# Tuning a minibinder against a cyanobacterial DUF2605 protein

Target, a DUF2605 domain-containing protein from Cyanophyceae: MINPYFPEPDLFSVRLGPLLGDYHYWLSRSRSLLEFEKIDFLDTQQQSDLLGRVHQTLSEVIAARSLFKATYGQIGIELNLLETWHDLVSECWQIMIQLRLGQSN

Starting binder, 92 residues: MKIKMELTKSENGDYIGRIRAKAGDHIIRAEIEDDKPRNGVINPKDLRNDGGEYPINLKIFFVVKTEDEEKAKKAAERLLEIIEKVFEELDQ

Co-folded model of the target and the binder:
């Protein structure tokens, strides 16, 4: 039985589900890129380290999505963890942009 | 897998549960199969179920709107049971 004293969904709760989906999507694409392509402007250690962080964060997001679904949106993610996830997604996005700019040369 | 929960009373009378969960990274395989084509998961070696190399560390919370401590504990226990079951299913 779900907690009968749960608060009404607020604006943050309504946005968390789609946000987790977005993180899941972008981290999955980032992992694929980092596993199958050598990124010219990263040395091997830099790319390996980033892949490890992406893999760990993707696992966390997947677990959070499962919990969010199973609890009918009654759980939240602590802000400092969300910030960590966001920073990593942003880092990966910048790498994708830089790859595209380098390819146009 | 380790799950810890703390339940504390906030200033406005609600109870806040905070949960820290640590697990291996084998959870990722199940959810990857759940999404539409995730082209980056073609290499089975990199979809590893070996766990432990990239352990997860989740920090989640929930709110129980009641001033009755025993009702808050019961609600938190029920929610924790759901969370444990989800992690067990993901951890297989």
């Amino acid at each position: 039985m779900i907690n009968p004293y749960f608060p009404e969904p607020d604006l943050f709760s309504v946005r968390l589900g789609p946000l987790l989906g977005d993180y899941h999507y972008w981290l999955s694409r980032s992992r694929s890129l980092l596993e199958f392509e050598k990124i010219d402007f990263l040395d091997t250690q830099q790319q390996s380290d980033l892949l490890g962080r992406v893999h760990q964060t993707l696992s966390e997001v997947i677990a959070a999505r499962s919990l969010f679904k199973a609890t009918y949106g009654q759980i939240g993610i602590e802000l400092n963890l969300l910030e960590t996830w966001h920073d990593l997604v942003s880092e990966c996005w910048q790498i994708m942009i830089q790859l595209r700019l380098g390819q146009s040369n | 897998m380790k799950i810890k929960m703390e339940l504390t009373k906030s200033e406005n009378g609600d109870y806040i549960g905070r949960i820290r969960a640590k697990a291996g990274d084998h959870i990722i395989r199940a959810e990857i199969e759940d999404d539409k084509p995730r082209n980056g998961v073609i290499n089975p070696k990199d979809l590893r179920n070996d766990g432990g190399e990239y352990p997860i560390n989740l920090k989640i919370f929930f709110v129980v709107k009641t001033e009755d401590e025993e009702k808050a504990k019961k609600a938190a226990e029920r929610l924790l049971e759901i969370i444990e079951k989800v992690f067990e299913e993901l951890d297989q």

The site combined a helical face of the target, roughly His55 to Thr71, with loops around Tyr5 and Gly76. The binder's third strand paired backbone to backbone with target Gly76 and Glu78, while its third helix covered target Ala63, Leu67 and Ala70.

All structures and outcomes here were computed, not measured. Each variant was made by mutating the running best binder, initially the starting design.

## 1. Positions 18, 31 and 59

With leucine in place of Arg18, proline in place of Glu31 and leucine in place of Lys59, the predicted result was a large loss of binding relative to the running best. Lys59 had rested against target Glu78 and Leu81, Arg18 had grazed target Glu78, and Glu31 had met target Ile62. No reliable pose emerged. Removing positive charges near a glutamate may have hurt, as may putting proline in a helix.

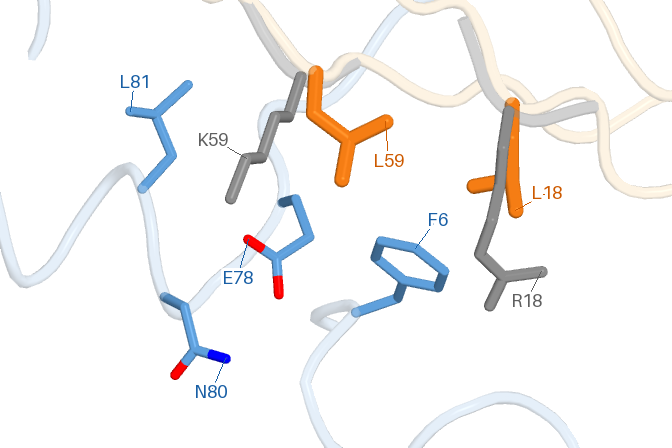
Leucines in place of Lys59 and Arg18, old side chains gray and new ones orange, with target Phe6, Glu78, Asn80 and Leu81 in blue. Each close-up shows one of several predicted models, with close polar atoms joined by dashes; the description keeps to bonds found in a majority of the models.

## 2. Positions 56, 61 and 64

Carrying lysine in place of Ile56, histidine in place of Phe61 and asparagine in place of Val64, the binder was predicted to be far weaker. These third-strand residues had covered target Ser59 and Glu60, Gly76 to Glu78, and Tyr5, respectively. The variant could not be placed confidently, plausibly because the strand had lost too much hydrophobic surface.

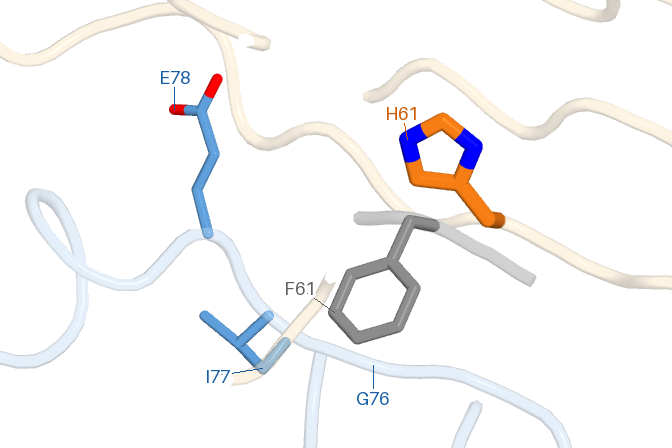
Histidine in place of Phe61, with target Gly76, Ile77 and Glu78.

## 3. Position 90

The computed verdict on glutamine in place of Leu90 was that binding worsened. Leucine, in the third helix, had touched target Ala63, whose methyl group offers a polar amide little. Glutamine found no lasting partner, the pose moved, and binder Ile28 and Glu31 lost contacts along the target helix.

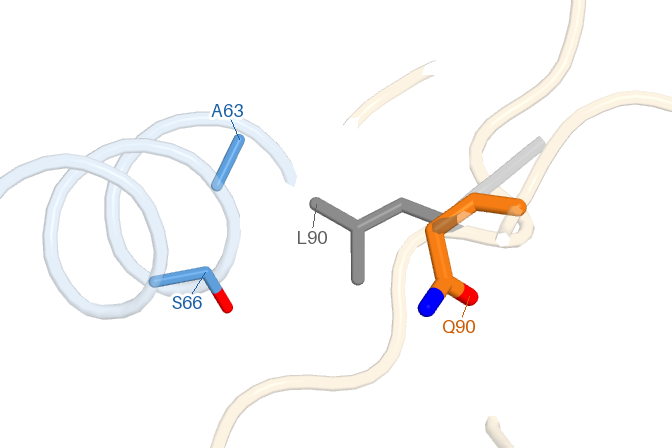
Glutamine in place of Leu90, with target Ala63 and Ser66.

## 4. Positions 18, 58 and 61

With lysine in place of Arg18, glutamate in place of Leu58 and tyrosine in place of Phe61, the modelled binding outlook was strongly negative. No dependable pose was found. Leu58 had nestled against target Glu60, Ala63 and Trp85, so glutamate probably brought like charges together, although the mutations near target Glu78 could also have contributed.

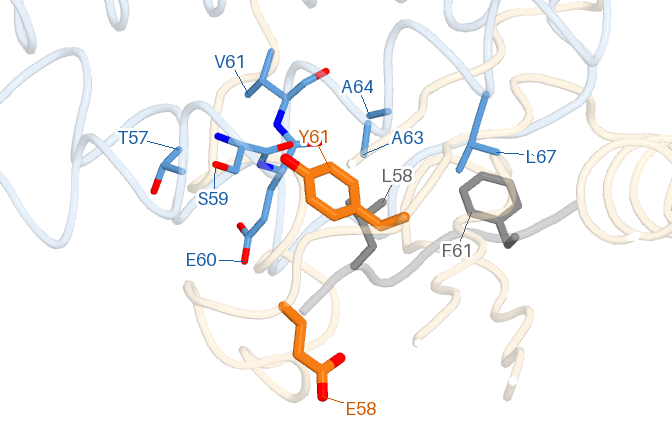
Tyrosine in place of Phe61 and glutamate in place of Leu58, overlaid on the earlier pose, with target residues including Glu60, Ala63 and Leu67.

## 5. Position 60

For leucine in place of Ile60, predicted affinity rose. Both third-strand side chains only brushed target Leu67 and Ile75 to Glu78, and binder Ile27, Leu58 and Phe87 lost contact with target Ala63, so the contacts did not explain the gain. Leu60 was carried forward in the new running best.

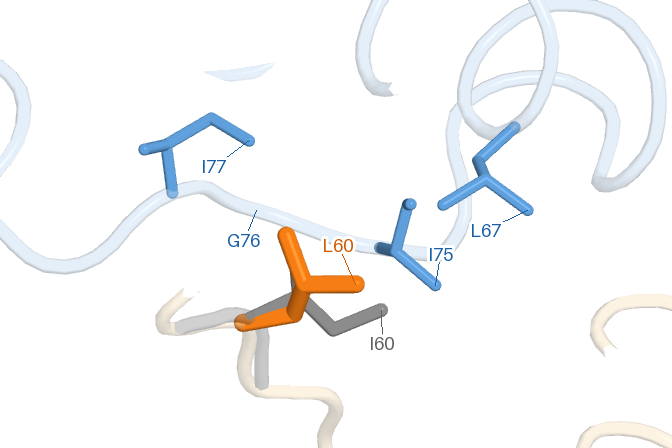
Leucine in place of Ile60, with target Leu67, Ile75, Gly76 and Ile77.

## 6. Positions 37, 43 and 57

Glutamate in place of Pro37, with leucines in place of Asn43 and Asn57, gave a large predicted loss of binding. Position 37 stayed off the target, Leu43 reached target His55, and Leu57 kept the backbone hydrogen bond to target Glu60. Nothing in these contacts accounted for the loss.

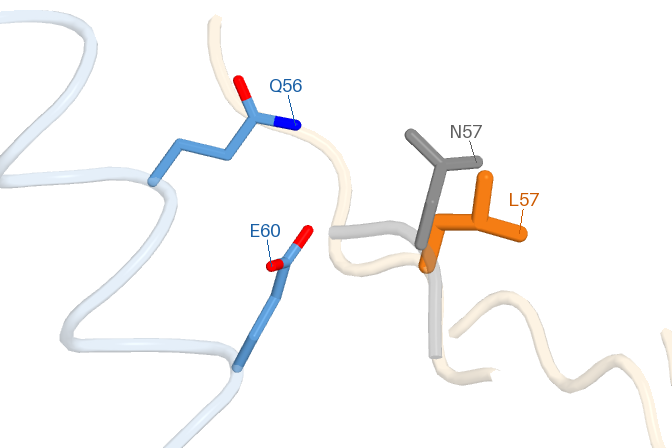
Leucine in place of Asn57, with target Gln56 and Glu60.

## 7. Positions 36, 44 and 58

Carrying threonine in place of Lys36 and isoleucines in place of Pro44 and Leu58, the binder was expected to be much weaker. Positions 36 and 44 had no stable target contact before or after. Ile58 kept target Glu60 but lost target Trp85, and the pose changed. Branching nearer the backbone may have spoiled the fit, but that mutation was not tested alone.

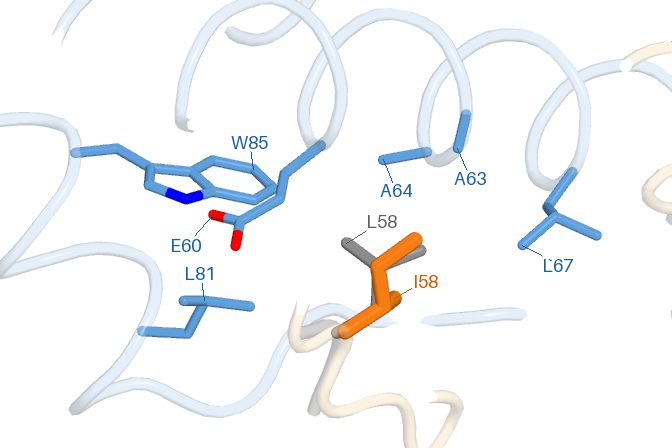
Isoleucine in place of Leu58, with target residues including Glu60, Leu81 and Trp85.

## 8. Position 45, leucine

The computed verdict on leucine in place of Lys45 was that binding held steady. Neither residue engaged the target from the second helix, although binder Tyr54 picked up target His55. The mutation was not kept.

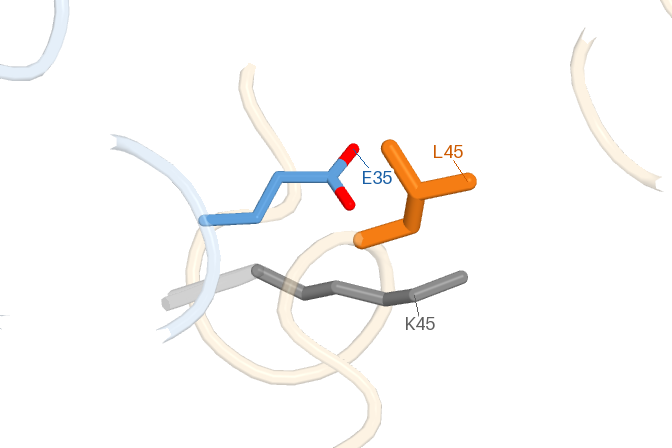
Leucine in place of Lys45, with target Glu35.

## 9. Position 45, glutamate

With glutamate in place of Lys45, the predicted binding outlook was neutral. Glutamate also stayed clear of the target, suggesting that charge mattered little here. The running best stood.

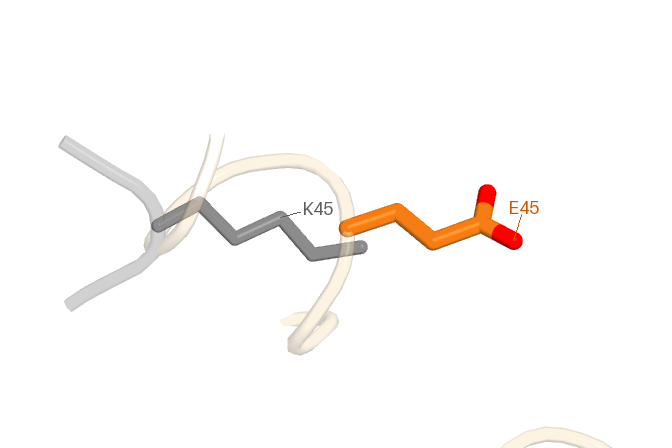
Glutamate in place of Lys45, with the old binder overlaid on the new pose.

## 10. Position 62

For lysine in place of Phe62, predicted affinity fell sharply. This third-strand ring had lain against target Phe6, and without it no reliable pose remained. A flexible, charged side chain was presumably a poor substitute in an aromatic contact.

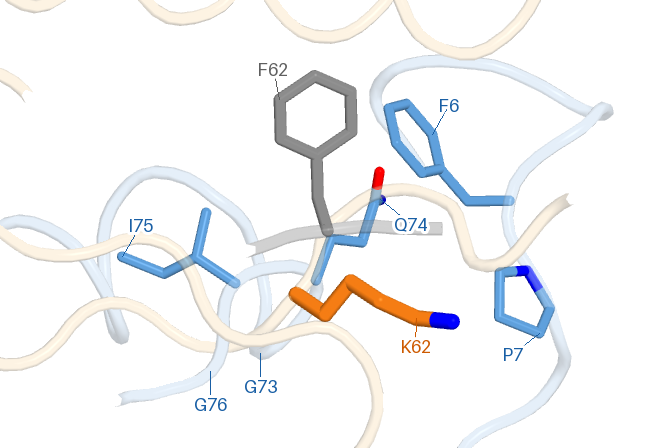
Lysine in place of Phe62, overlaid on the earlier pose, with target residues including Phe6, Pro7 and Ile75.

## 11. Position 37

Serine in place of Pro37 gave predicted binding on a par with the running best. Neither loop residue held a target contact, and proline's rigidity seemed dispensable. Serine was not retained.

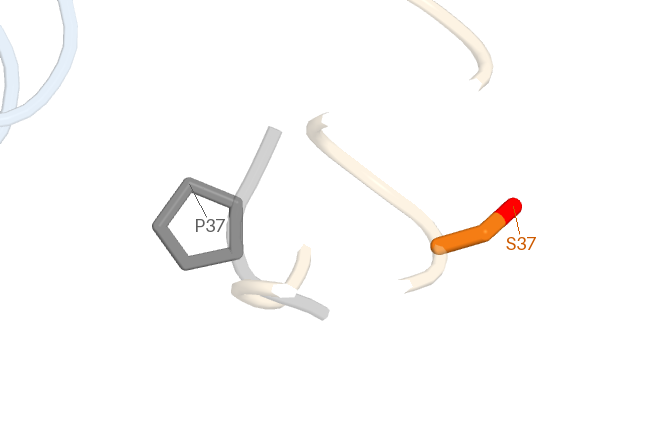
Serine in place of Pro37, with the old binder overlaid on the new pose.

## 12. Positions 44, 47 and 56

Carrying lysine in place of Pro44, threonine in place of Leu47 and asparagine in place of Ile56, the binder was modelled as far weaker. Positions 44 and 47 had no lasting target contact either way. Asn56 lost isoleucine's hold on target Ser59 and Glu60, the binder moved, and its Pro55 and Asn57 lost their backbone hydrogen bonds to target Gln56 and Glu60. Isoleucine may have kept that stretch aligned.

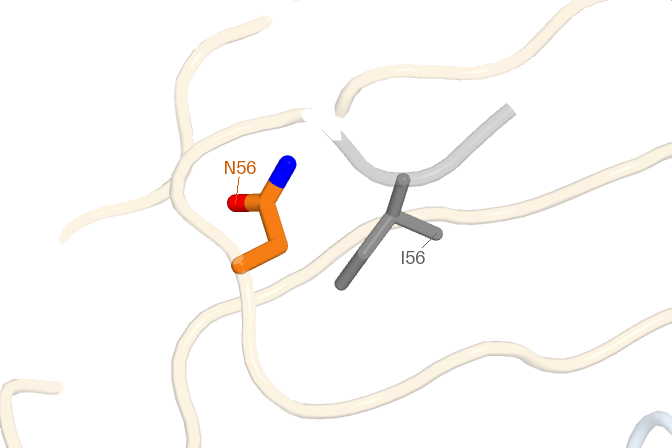
Asparagine in place of Ile56, with the old binder overlaid on the new pose.

## 13. Position 36

The computed verdict on aspartate in place of Lys36 was that binding worsened greatly. Neither loop residue steadily touched the target, yet the pose shifted and binder Phe62 gained target Ile75. Direct contacts left the loss unexplained; an effect on loop shape or charge balance was possible.

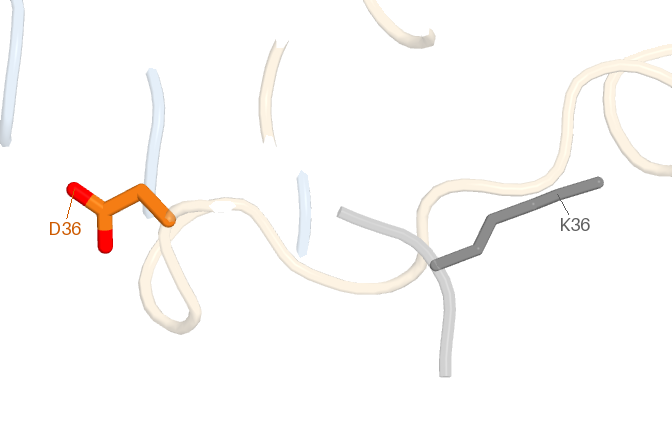
Aspartate in place of Lys36, with the old binder overlaid on the new pose.

## 14. Positions 31, 36 and 56

With threonine in place of Glu31, proline in place of Lys36 and valine in place of Ile56, the predicted binding outlook was negative. Thr31 still met target Ile62, Val56 still met target Ser59 and Glu60, and position 36 remained unengaged. The contacts gave no clear cause, though losing Lys36 was again a candidate.

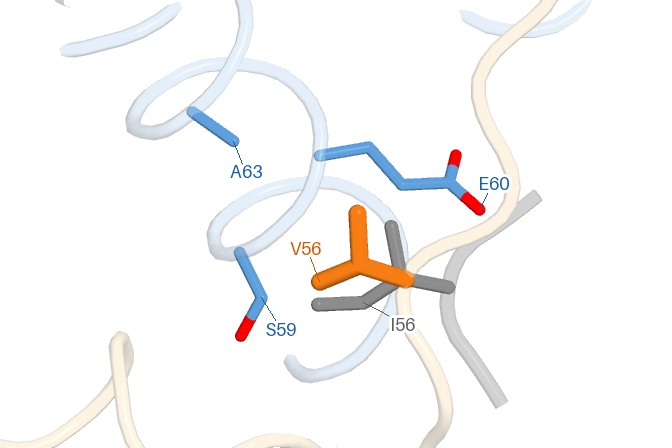
Valine in place of Ile56, with target Ser59, Glu60 and Ala63.

## 15. Positions 10, 21 and 45

For leucine in place of Ser10, isoleucine in place of Ala21 and glutamate in place of Lys45, predicted affinity rose. Positions 10 and 45 stayed off the target, while the larger Ile21, in the second strand, just reached target Leu67. Binder Asp25 gained a hydrogen bond to target Ser59, and binder Leu60 and Phe87 settled against target Ile77 and Ala63, respectively. Since Glu45 alone had been neutral, one or both hydrophobic mutations probably helped. All three were carried forward.

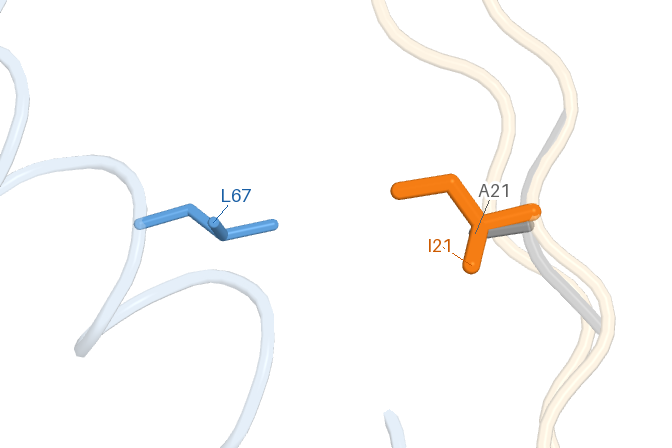
Isoleucine in place of Ala21, with target Leu67.

## 16. Position 91

Asparagine in place of Asp91 gave parity with the new running best in predicted binding. Neither residue, at the end of the third helix, engaged the target, and contacts elsewhere were both gained and lost. Asp91 stayed.

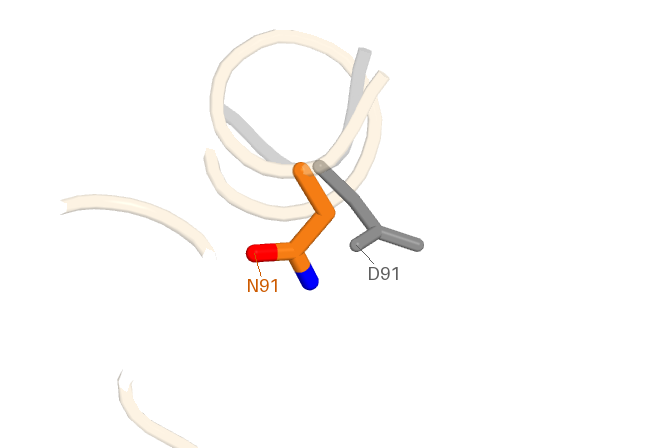
Asparagine in place of Asp91.

## 17. Positions 35, 62 and 75

Carrying leucine in place of Asp35, glycine in place of Phe62 and leucine in place of Ala75, the binder was predicted to be much weaker. In an altered pose, Leu35 gained target His24, but Leu75 lost target Asn3, and Gly62 gave up target Phe6, merely skimming target Gln74. Removing the ring was a likely contributor, given the earlier lysine result.

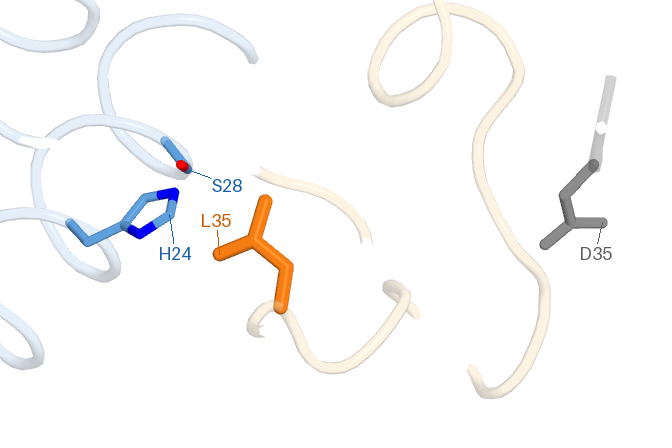
Leucine in place of Asp35, with target His24 and Ser28 and the old binder overlaid on the new pose.

## 18. Positions 38, 57 and 86

The computed verdict on tyrosine in place of Arg38, arginine in place of Asn57 and isoleucine in place of Val86 was that binding worsened. Position 38 remained unengaged, and Arg57 kept the backbone bond to target Glu60. Ile86 held target Leu67 but traded target Ser66 for Ala70. The pose moved, perhaps from that added bulk, and binder Asp25 lost its bond to target Ser59.

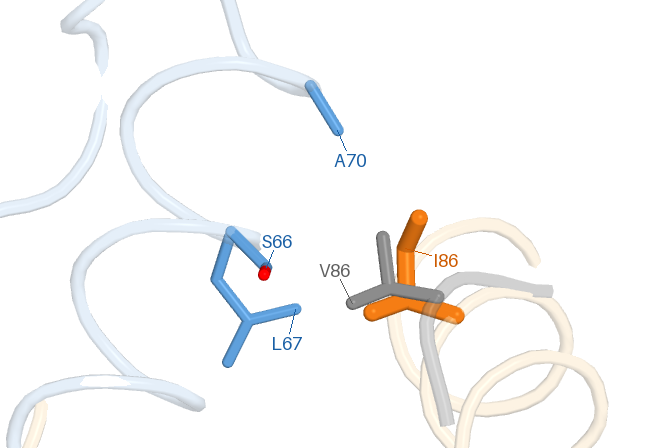
Isoleucine in place of Val86, with target Ser66, Leu67 and Ala70.

## The resulting design

The overall best was variant 15, which carried Leu10, Ile21, Glu45 and Leu60 and was predicted to bind far better than the start.

Final sequence: MKIKMELTKLENGDYIGRIRIKAGDHIIRAEIEDDKPRNGVINPEDLRNDGGEYPINLKLFFVVKTEDEEKAKKAAERLLEIIEKVFEELDQ

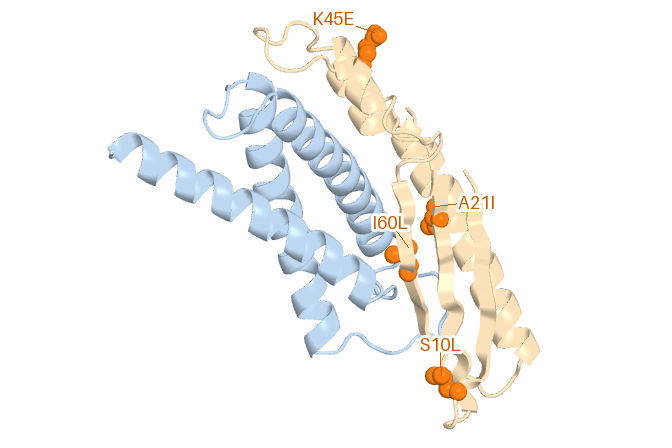
The final complex, with the target pale blue, the binder pale orange and side chains that differ from the start as orange spheres.

## What this target wanted

The predictions favored a binder whose third strand and flanking residues offered backbone hydrogen bonds to target Gln56, Glu60, Glu78, Gly76 and Tyr5. Hydrophobic side chains lined that strand: Ile56 on target Ser59 and Glu60, Leu58 on target Trp85, Leu60 on target Ile75 and Ile77, Phe61 along target Gly76 to Glu78, and Phe62 on target Phe6. From the third helix, nonpolar Ile83, Val86, Phe87 and Leu90 covered the patch around target Ala63 and Leu67. Charged binder residues completed the final model, with Arg20 and Lys59 meeting target Glu78 and Glu31 bridging to target Arg31.

Single mutations gave the firmest predicted guidance: prefer leucine to isoleucine at binder position 60, and avoid lysine at 62, glutamine at 90 and aspartate at 36, even though 36 had no steady target partner. Combined mutations argued, less surely, against polar residues at 56, 58, 61 and 64. Binder positions 37, 45 and 91 tolerated the mutations tried there singly.